The starting design was a 92-residue minibinder with a helix near its N-terminus, followed by a series of strands and loops. The prediction could not place it with confidence on its target, a VOC domain-containing protein from Bacteroidota, of which the sequence here may be a single domain.

Target: MTNPVGWFDIYVSDIDRAKKFYQTVFNTQLTDLPAEWGKQSAFPADFEGLNISGALVEKADRVAGGNNTVVYFVSGDCVTEEARVEQAGGKVLRPKMSIGEFGFVSILQDTEGNTIGLHSRQ

Starting design: MSYSEAKRIAERIYEEIKRRLGVLAIVQVIEKDGRIRVNVFGHPENPEIRESTLKPRGDAYVLSFAYRDPETDRVTNYDIIVRGDRVEIERR

Modelled complex:
Amino acid sequence: MTNPVGWFDIYVSDIDRAKKFYQTVFNTQLTDLPAEWGKQSAFPADFEGLNISGALVEKADRVAGGNNTVVYFVSGDCVTEEARVEQAGGKVLRPKMSIGEFGFVSILQDTEGNTIGLHSRQ
Amino acid sequence: MSYSEAKRIAERIYEEIKRRLGVLAIVQVIEKDGRIRVNVFGHPENPEIRESTLKPRGDAYVLSFAYRDPETDRVTNYDIIVRGDRVEIERR
Repeated sequence: MTNPVGWFDIYVSDIDRAKKFYQTVFNTQLTDLPAEWGKQSAFPADFEGLNISGALVEKADRVAGGNNTVVYFVSGDCVTEEARVEQAGGKVLRPKMSIGEFGFVSILQDTEGNTIGLHSRQ
Repeated sequence: MSYSEAKRIAERIYEEIKRRLGVLAIVQVIEKDGRIRVNVFGHPENPEIRESTLKPRGDAYVLSFAYRDPETDRVTNYDIIVRGDRVEIERR
């Protein structure tokens, strides 16, 4: 692995509610991890893509929301995911915005109070 | 293979890896471009398994993966062989 970031955890208060949000917004399926791992649900890890993934994690001694770290999800065009956010129970905090030559970003809030980002090149 | 079939196979692969190697692997079913794939990879807390994908071979499906023993640093190759509901793991 050449990149220093290989995995992320997003703490959530209600993993079923969170799964519904992320599966709807990103039009994807998450994989529930076995009970030995606790309540975790993993994002797809596609070997033909970036091969970086992470999990939603519900843990009693971890606070969901108010996060200090923002995960930026890869998007083909930020408006695609952005348009699904409110129907999935989240909020669009900052609509699609140009960041110059690096493309576009959008800032969202999930159902758990976490801030997340989208990044697209168009 | 159907999505429900793939999910059952994935659960058995998980159980067989856990039973034989004592390792908790992530086994995912991914549907992309009209194809269903069954992938195996390690969680960061158990990074000993290199990612691999289940592939058809004759009358079976085979997933070939490498396991690096964290205590000895030795790498062992395994095949998981799936025929219908039977799942077997063989050292190579």

All structures and outcomes here were predicted, so experiments might tell a different story. Each design was made from the best one so far, the incumbent, and compared with it. Replacements always refer to the binder.

## Design 1: L24Q, P44S, T53V

The loop replacements L24Q, P44S and T53V came out behind the starting design in the prediction. Two nonpolar side chains became polar, and a threonine gave up its hydroxyl. Neither version had a reliable position on the target, so contacts could not explain the difference.

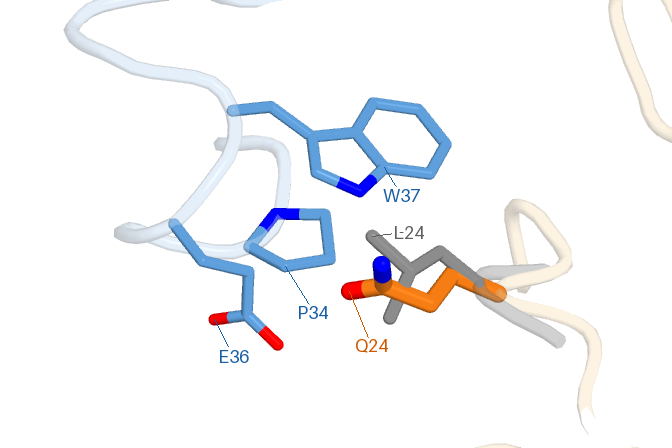
L24Q near target P34, E36 and W37, with the old side chain in gray, the new one in orange and target residues in blue. Here and below, any dashes link polar atoms that lie close in one sampled model; the description keeps to bonds found in a majority of the models.

## Design 2: L24V, Q28H, S52L

Combining L24V, Q28H and S52L brought a predicted loss. One loop side chain shrank, another became larger and greasier, and an imidazole ring replaced an amide on the first strand. The binder's placement stayed uncertain, leaving the cause open.

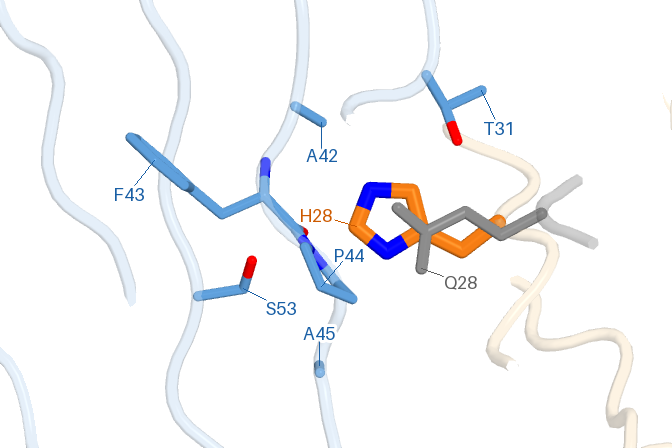
Q28H with target T31, F43, P44 and A45.

## Design 3: Y14A, L24P, H43F

With Y14A, L24P and H43F, the design ranked lower. It removed an aromatic ring from the helix and put a rigid proline and a hydrophobic phenylalanine into loops. No dependable interface emerged to interpret, and the starting design remained the incumbent.

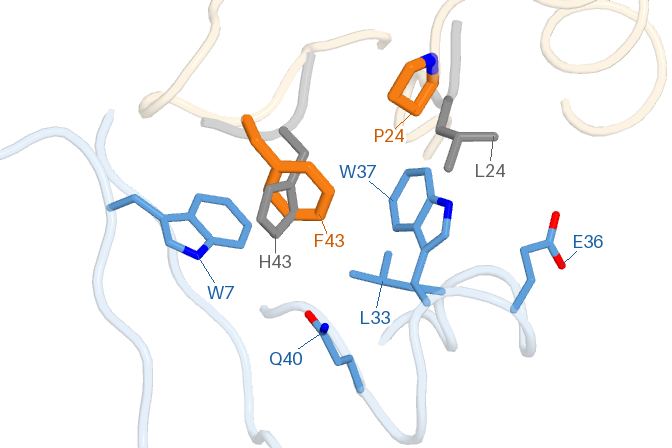
H43F and L24P with target W7, L33, E36, W37 and Q40.

## Design 4: H43K, N46H

The pair H43K and N46H produced a large predicted gain and was carried forward. The binder now sat in a well-defined position. From its loop, K43 lay against target W7 and W37, formed a salt bridge with target D9 and hydrogen-bonded to target Q40. Nearby, binder H46 both leaned on target W37 and hydrogen-bonded to it.

Lysine plausibly suited this spot because its long hydrocarbon stem can lie along tryptophan rings while its charged tip reaches polar partners. Since the replacements arrived together, neither could take sole credit.

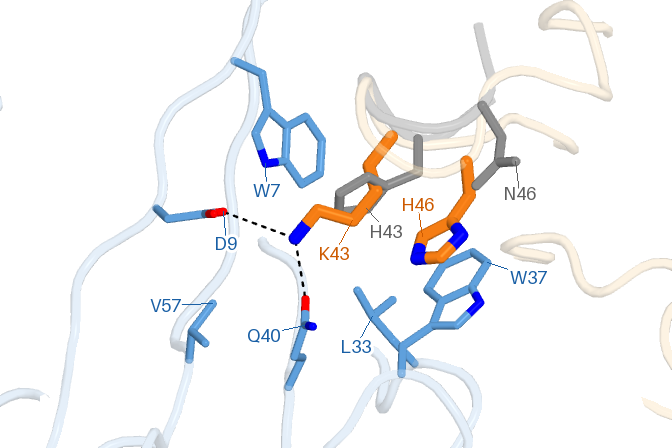
H43K and N46H with target W7, D9, W37 and Q40.

## Design 5: L24W, S52I, T53F

The modelled interface deteriorated sharply with L24W, S52I and T53F. In the incumbent, L24 nestled against target P34, E36 and W37, while binder S52 and T53 only grazed target F47. With bulkier hydrophobic side chains at these loop positions, the binder could no longer be placed reliably. Crowding was a possible cause, though no single position could be blamed.

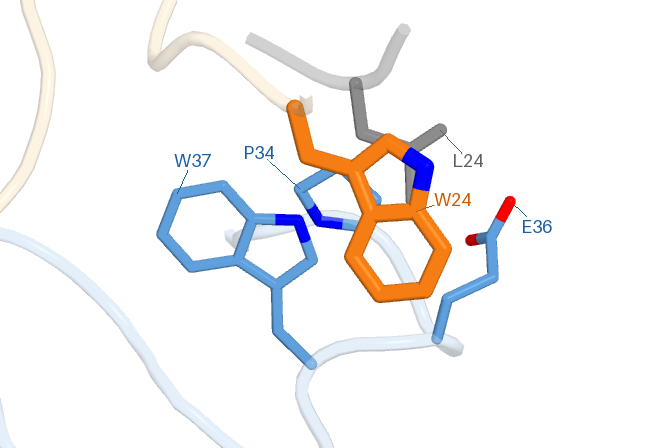
L24W beside target P34, E36 and W37.

## Design 6: N39Y, P44D

N39Y and P44D together ranked far lower. On the second strand, binder N39 had hydrogen-bonded to the backbone of target A45 and rested against target F47, while the binder's loop residue P44 had lain on target W7. The new design had no settled placement. Tyrosine may have been too large for the first site, or charged aspartate a poor partner for the tryptophan.

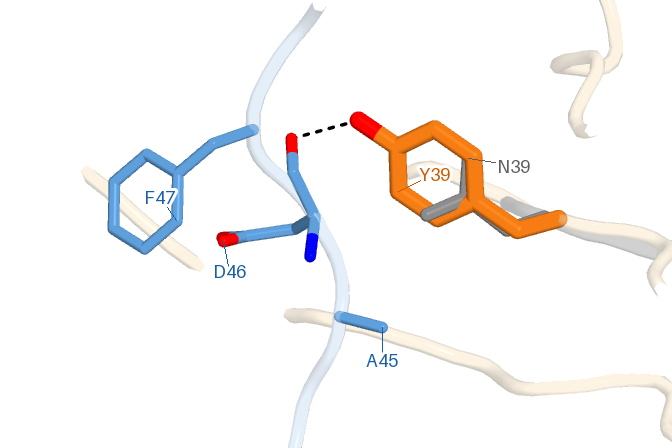
N39Y with target A45, D46 and F47.

## Design 7: P44W, H46F, T53L

A large predicted loss followed P44W, H46F and T53L. The binder's position became uncertain after these changes, two of which fell in the loop that met target W7 and W37. Phenylalanine could not make the hydrogen bond of binder H46, and tryptophan may not have fitted where the compact proline had sat.

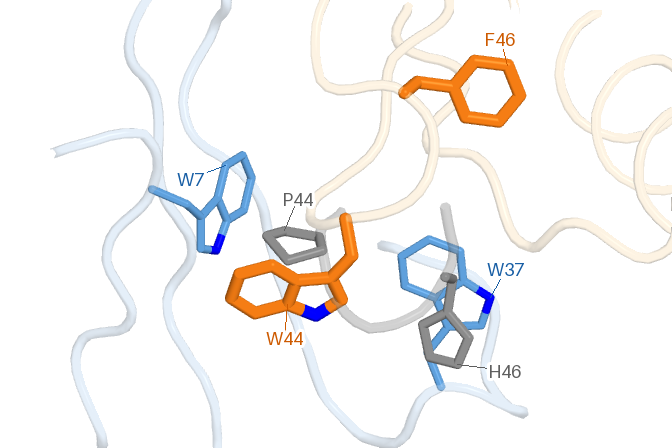
P44W and H46F with target W7 and W37.

## Design 8: A25V, H46N, E51G

The design carrying A25V, H46N and E51G came out behind in the prediction. Binder N46 still lay against target W37, but without the hydrogen bond. Binder E51 had contacted target F47 and hydrogen-bonded to target N51, whereas glycine merely brushed F47. Binder position 25 stayed peripheral.

Elsewhere, binder K32 and R37 lost salt bridges to target D46 and E48, respectively, while binder K55 picked up E48 and binder K43 reached target L33. The thinner loop contacts offered a plausible reason for the loss.

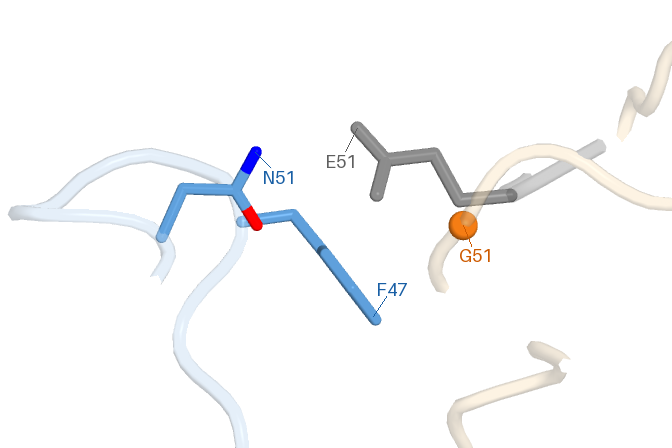
E51G beside target F47 and N51.

## Design 9: N39F, F41L

Changing the second strand with N39F and F41L made the modelled interface much worse. Binder F41 had sat among target W7, A45 and F47, next to binder N39, and the new design had no trustworthy placement. As in design 6, an aromatic ring at position 39 may have been too bulky, although neither design tested it alone.

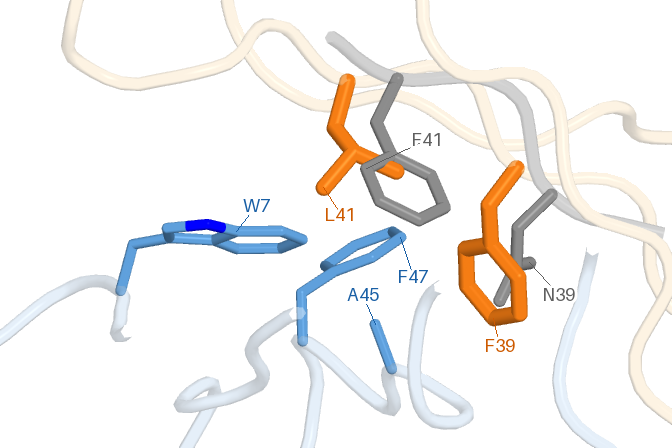
F41L and N39F with target W7, A45 and F47.

## Design 10: K43H, H46N, E51G

K43H, H46N and E51G left the design far behind in the prediction. Binder H43 kept contact with target W37 but not with W7, D9 or Q40. Binder N46 made no lasting contact, G51 hardly reached target F47, and the salt bridges lost in design 8 disappeared again.

That earlier design shared H46N and E51G and suffered less. Although it also carried A25V, the comparison pointed to K43 as an anchor.

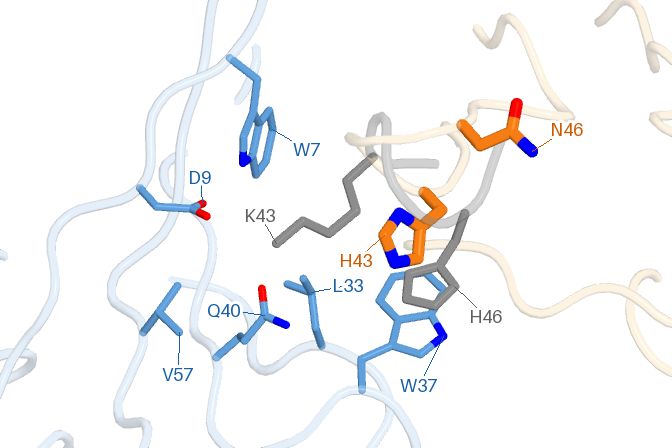
K43H and H46N with target W7, D9, W37 and Q40.

## Design 11: A25M, R37N, F41M

With A25M, R37N and F41M, the ranking was essentially unchanged, and the incumbent stayed. Binder M25 remained at the margin, and M41 kept contact with target A45 and F47 but not W7. Binder N37 gave up the arginine's salt bridges to target D46 and E48. Binder Q28 also slipped off target P44, and binder N39 lost its hydrogen bond to the target backbone.

These contacts were apparently dispensable here, perhaps because flexible methionine could stand in for phenylalanine and exposed salt bridges often contribute little.

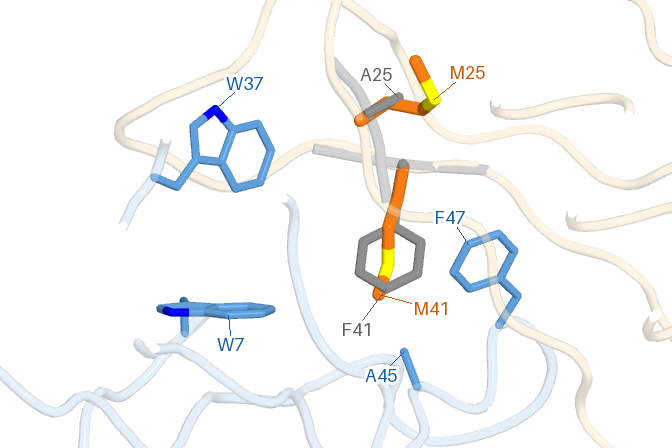
F41M and A25M with target W7, W37, A45 and F47.

## Design 12: E51K, Y67F, E88T

E51K, Y67F and E88T ranked higher, making this design the incumbent. Like the glutamate before it, binder K51 lay along target F47 and hydrogen-bonded to target N51. Binder strand positions 67 and 88 had no persistent target contact before or after, so contacts did not explain the gain. A more positive binder may have suited a target loop carrying D46 and E48.

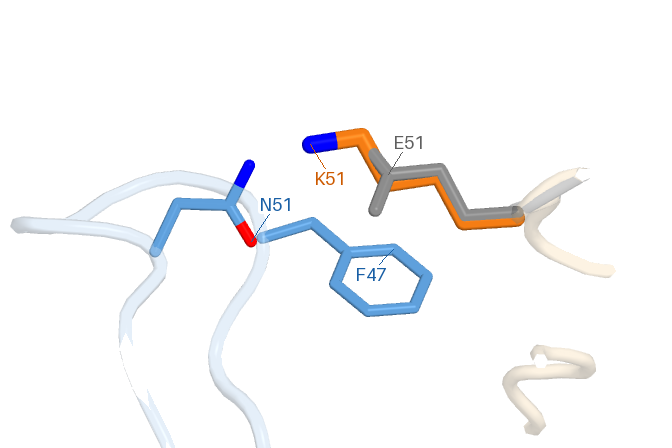
E51K beside target F47 and N51.

## Design 13: H46K, K51G, S52H

The modelled interface deteriorated with H46K, K51G and S52H. Binder K46 did not keep histidine's hold on target W37, and binder G51 lost the hydrogen bond to target N51 and most of the contact with F47. Binder H52 stayed marginal. Binder I30 also left target A45, and the salt bridge to target E48 passed from binder R37 to K55. As in design 8, weakening positions 46 and 51 together seemed costly.

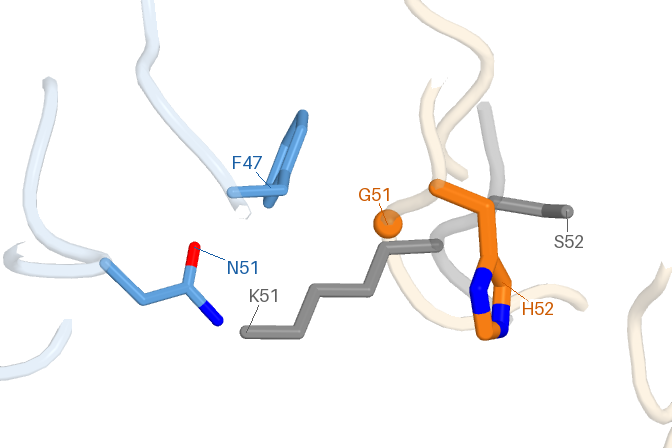
K51G and S52H with target F47 and N51.

## Design 14: Q28I, R37K, H46F

Introducing Q28I, R37K and H46F gave a large predicted loss. Binder Q28 had hydrogen-bonded to target T31 and to the backbone of target F43 and A45, which an isoleucine side chain cannot do. H46F again removed a polar partner for target W37, while R37K preserved the charge. The missing hydrogen bonds may explain why the binder no longer had a clear position.

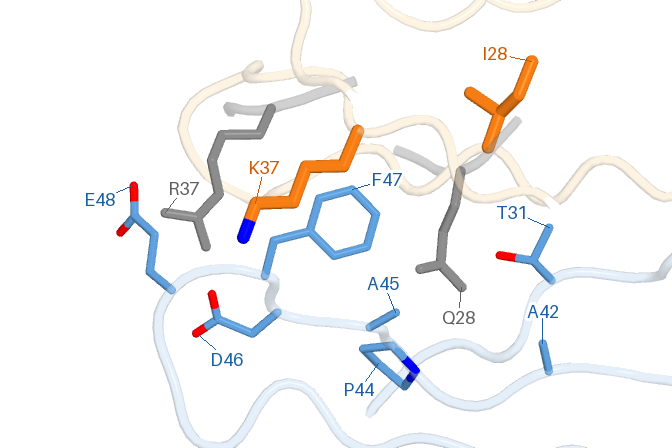
Q28I and R37K, laid onto the earlier design's pose, with target T31, P44, A45, D46 and E48.

## Design 15: E11D, I30V, R50S

The combination of E11D, I30V and R50S came out ahead in the prediction and became the incumbent. On the first strand, the smaller V30 kept contact with target P44 but not A45. Binder F41 also left target A45, while binder K55 gained a salt bridge to target E48. Binder positions 11, in the helix, and 50, in a loop, made no sustained contact in either version. The new bridge may have helped, but it had also appeared in lower-ranked designs, so the cause remained unclear.

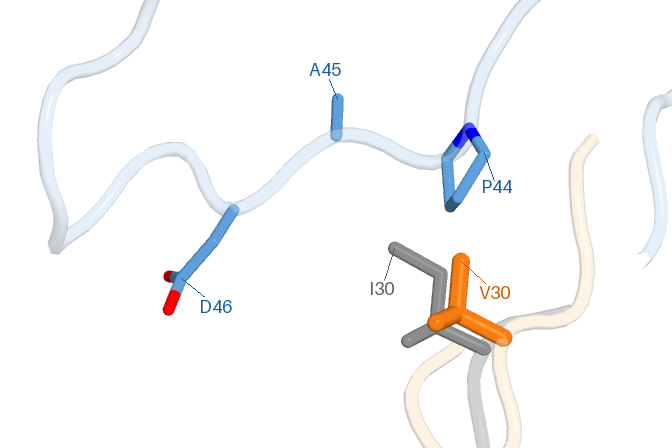
I30V with target P44, A45 and D46.

## Design 16: Y14I, V30M, K55Y

Y14I, V30M and K55Y ranked lower. Binder I14 lost the tyrosine's faint contact with target P34 and E36, and the longer M30 met target D46 instead of P44. Uncharged Y55 could not keep the salt bridge to target E48. Binder K32 regained its bridge to target D46, and binder F41 returned to target A45, but apparently these did not compensate.

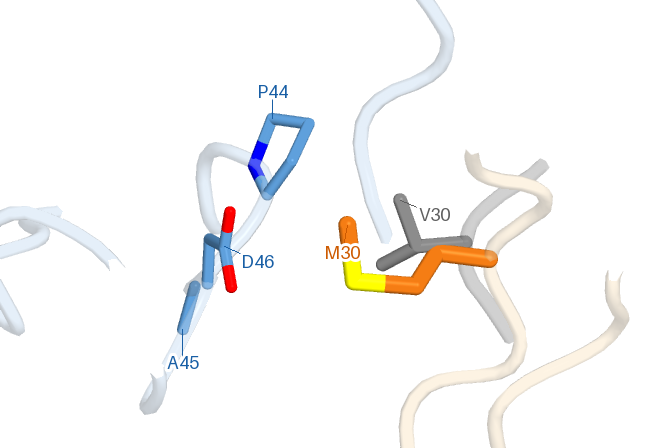
V30M with target P44, A45 and D46.

## Design 17: K18R, H46M

Pairing K18R with H46M led to a predicted loss. In the helix, R18 only skimmed target E36, as the lysine had. Binder M46 lost hold of target W37, and the unchanged binder K43 lost its contacts with target W7, D9 and Q40. This suggested that H46 also helped position the loop carrying K43.

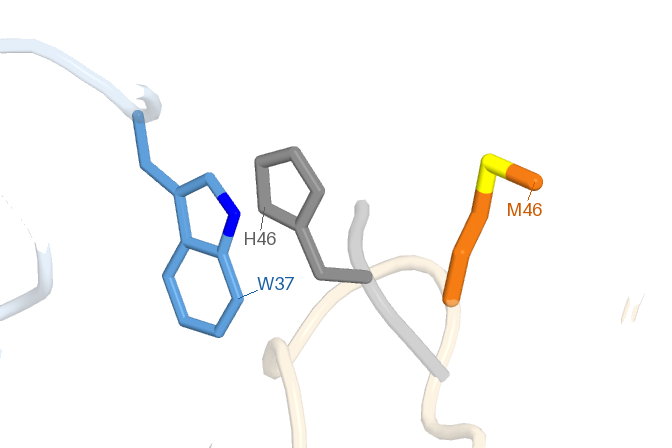
H46M beside target W37.

## What this target wants

Design 15 was the best overall and ranked far above the start, with a confidently predicted interface. It carried H43K, N46H, E51K, Y67F, E88T, E11D, I30V and R50S.

Final design: MSYSEAKRIADRIYEEIKRRLGVLAIVQVVEKDGRIRVNVFGKPEHPEISKSTLKPRGDAYVLSFAFRDPETDRVTNYDIIVRGDRVTIERR

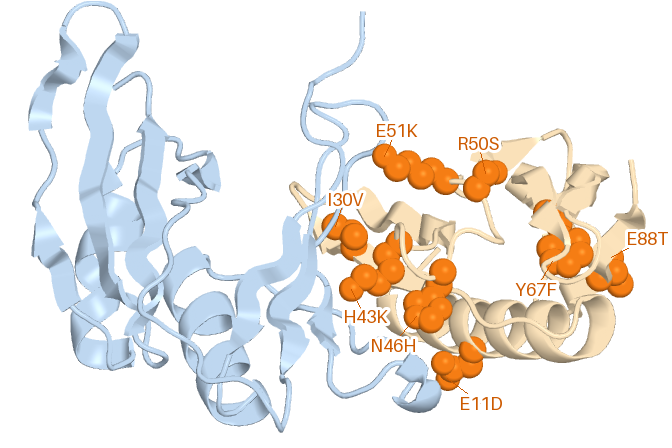
The whole final complex, with the target in pale blue, the binder in pale orange and side chains that differ from the start as orange spheres.

Above all, the predictions favored a loop that combined packing with polar contacts around the target's tryptophans: lysine at binder position 43 for target W7, W37, D9 and Q40, and histidine at 46 for W37. Nonpolar side chains surrounded this pair, with binder P44 on target W7, binder L24 and I26 along the target stretch from L33 to W37, and phenylalanine or methionine at binder position 41 against target F47.

Along the target loop from F43 to N51, the favored binder offered hydrogen-bonding amides at 28 and 39, a small hydrophobic residue at 30, a long side chain with a polar tip at 51, and lysine at 55 facing target E48.

The predictions argued against replacing binder K43 or H46, putting aromatic bulk at 24, 39 or 44, making 28 nonpolar, or cutting 51 back to glycine. Every design changed several residues at once, so each of these preferences remained an inference.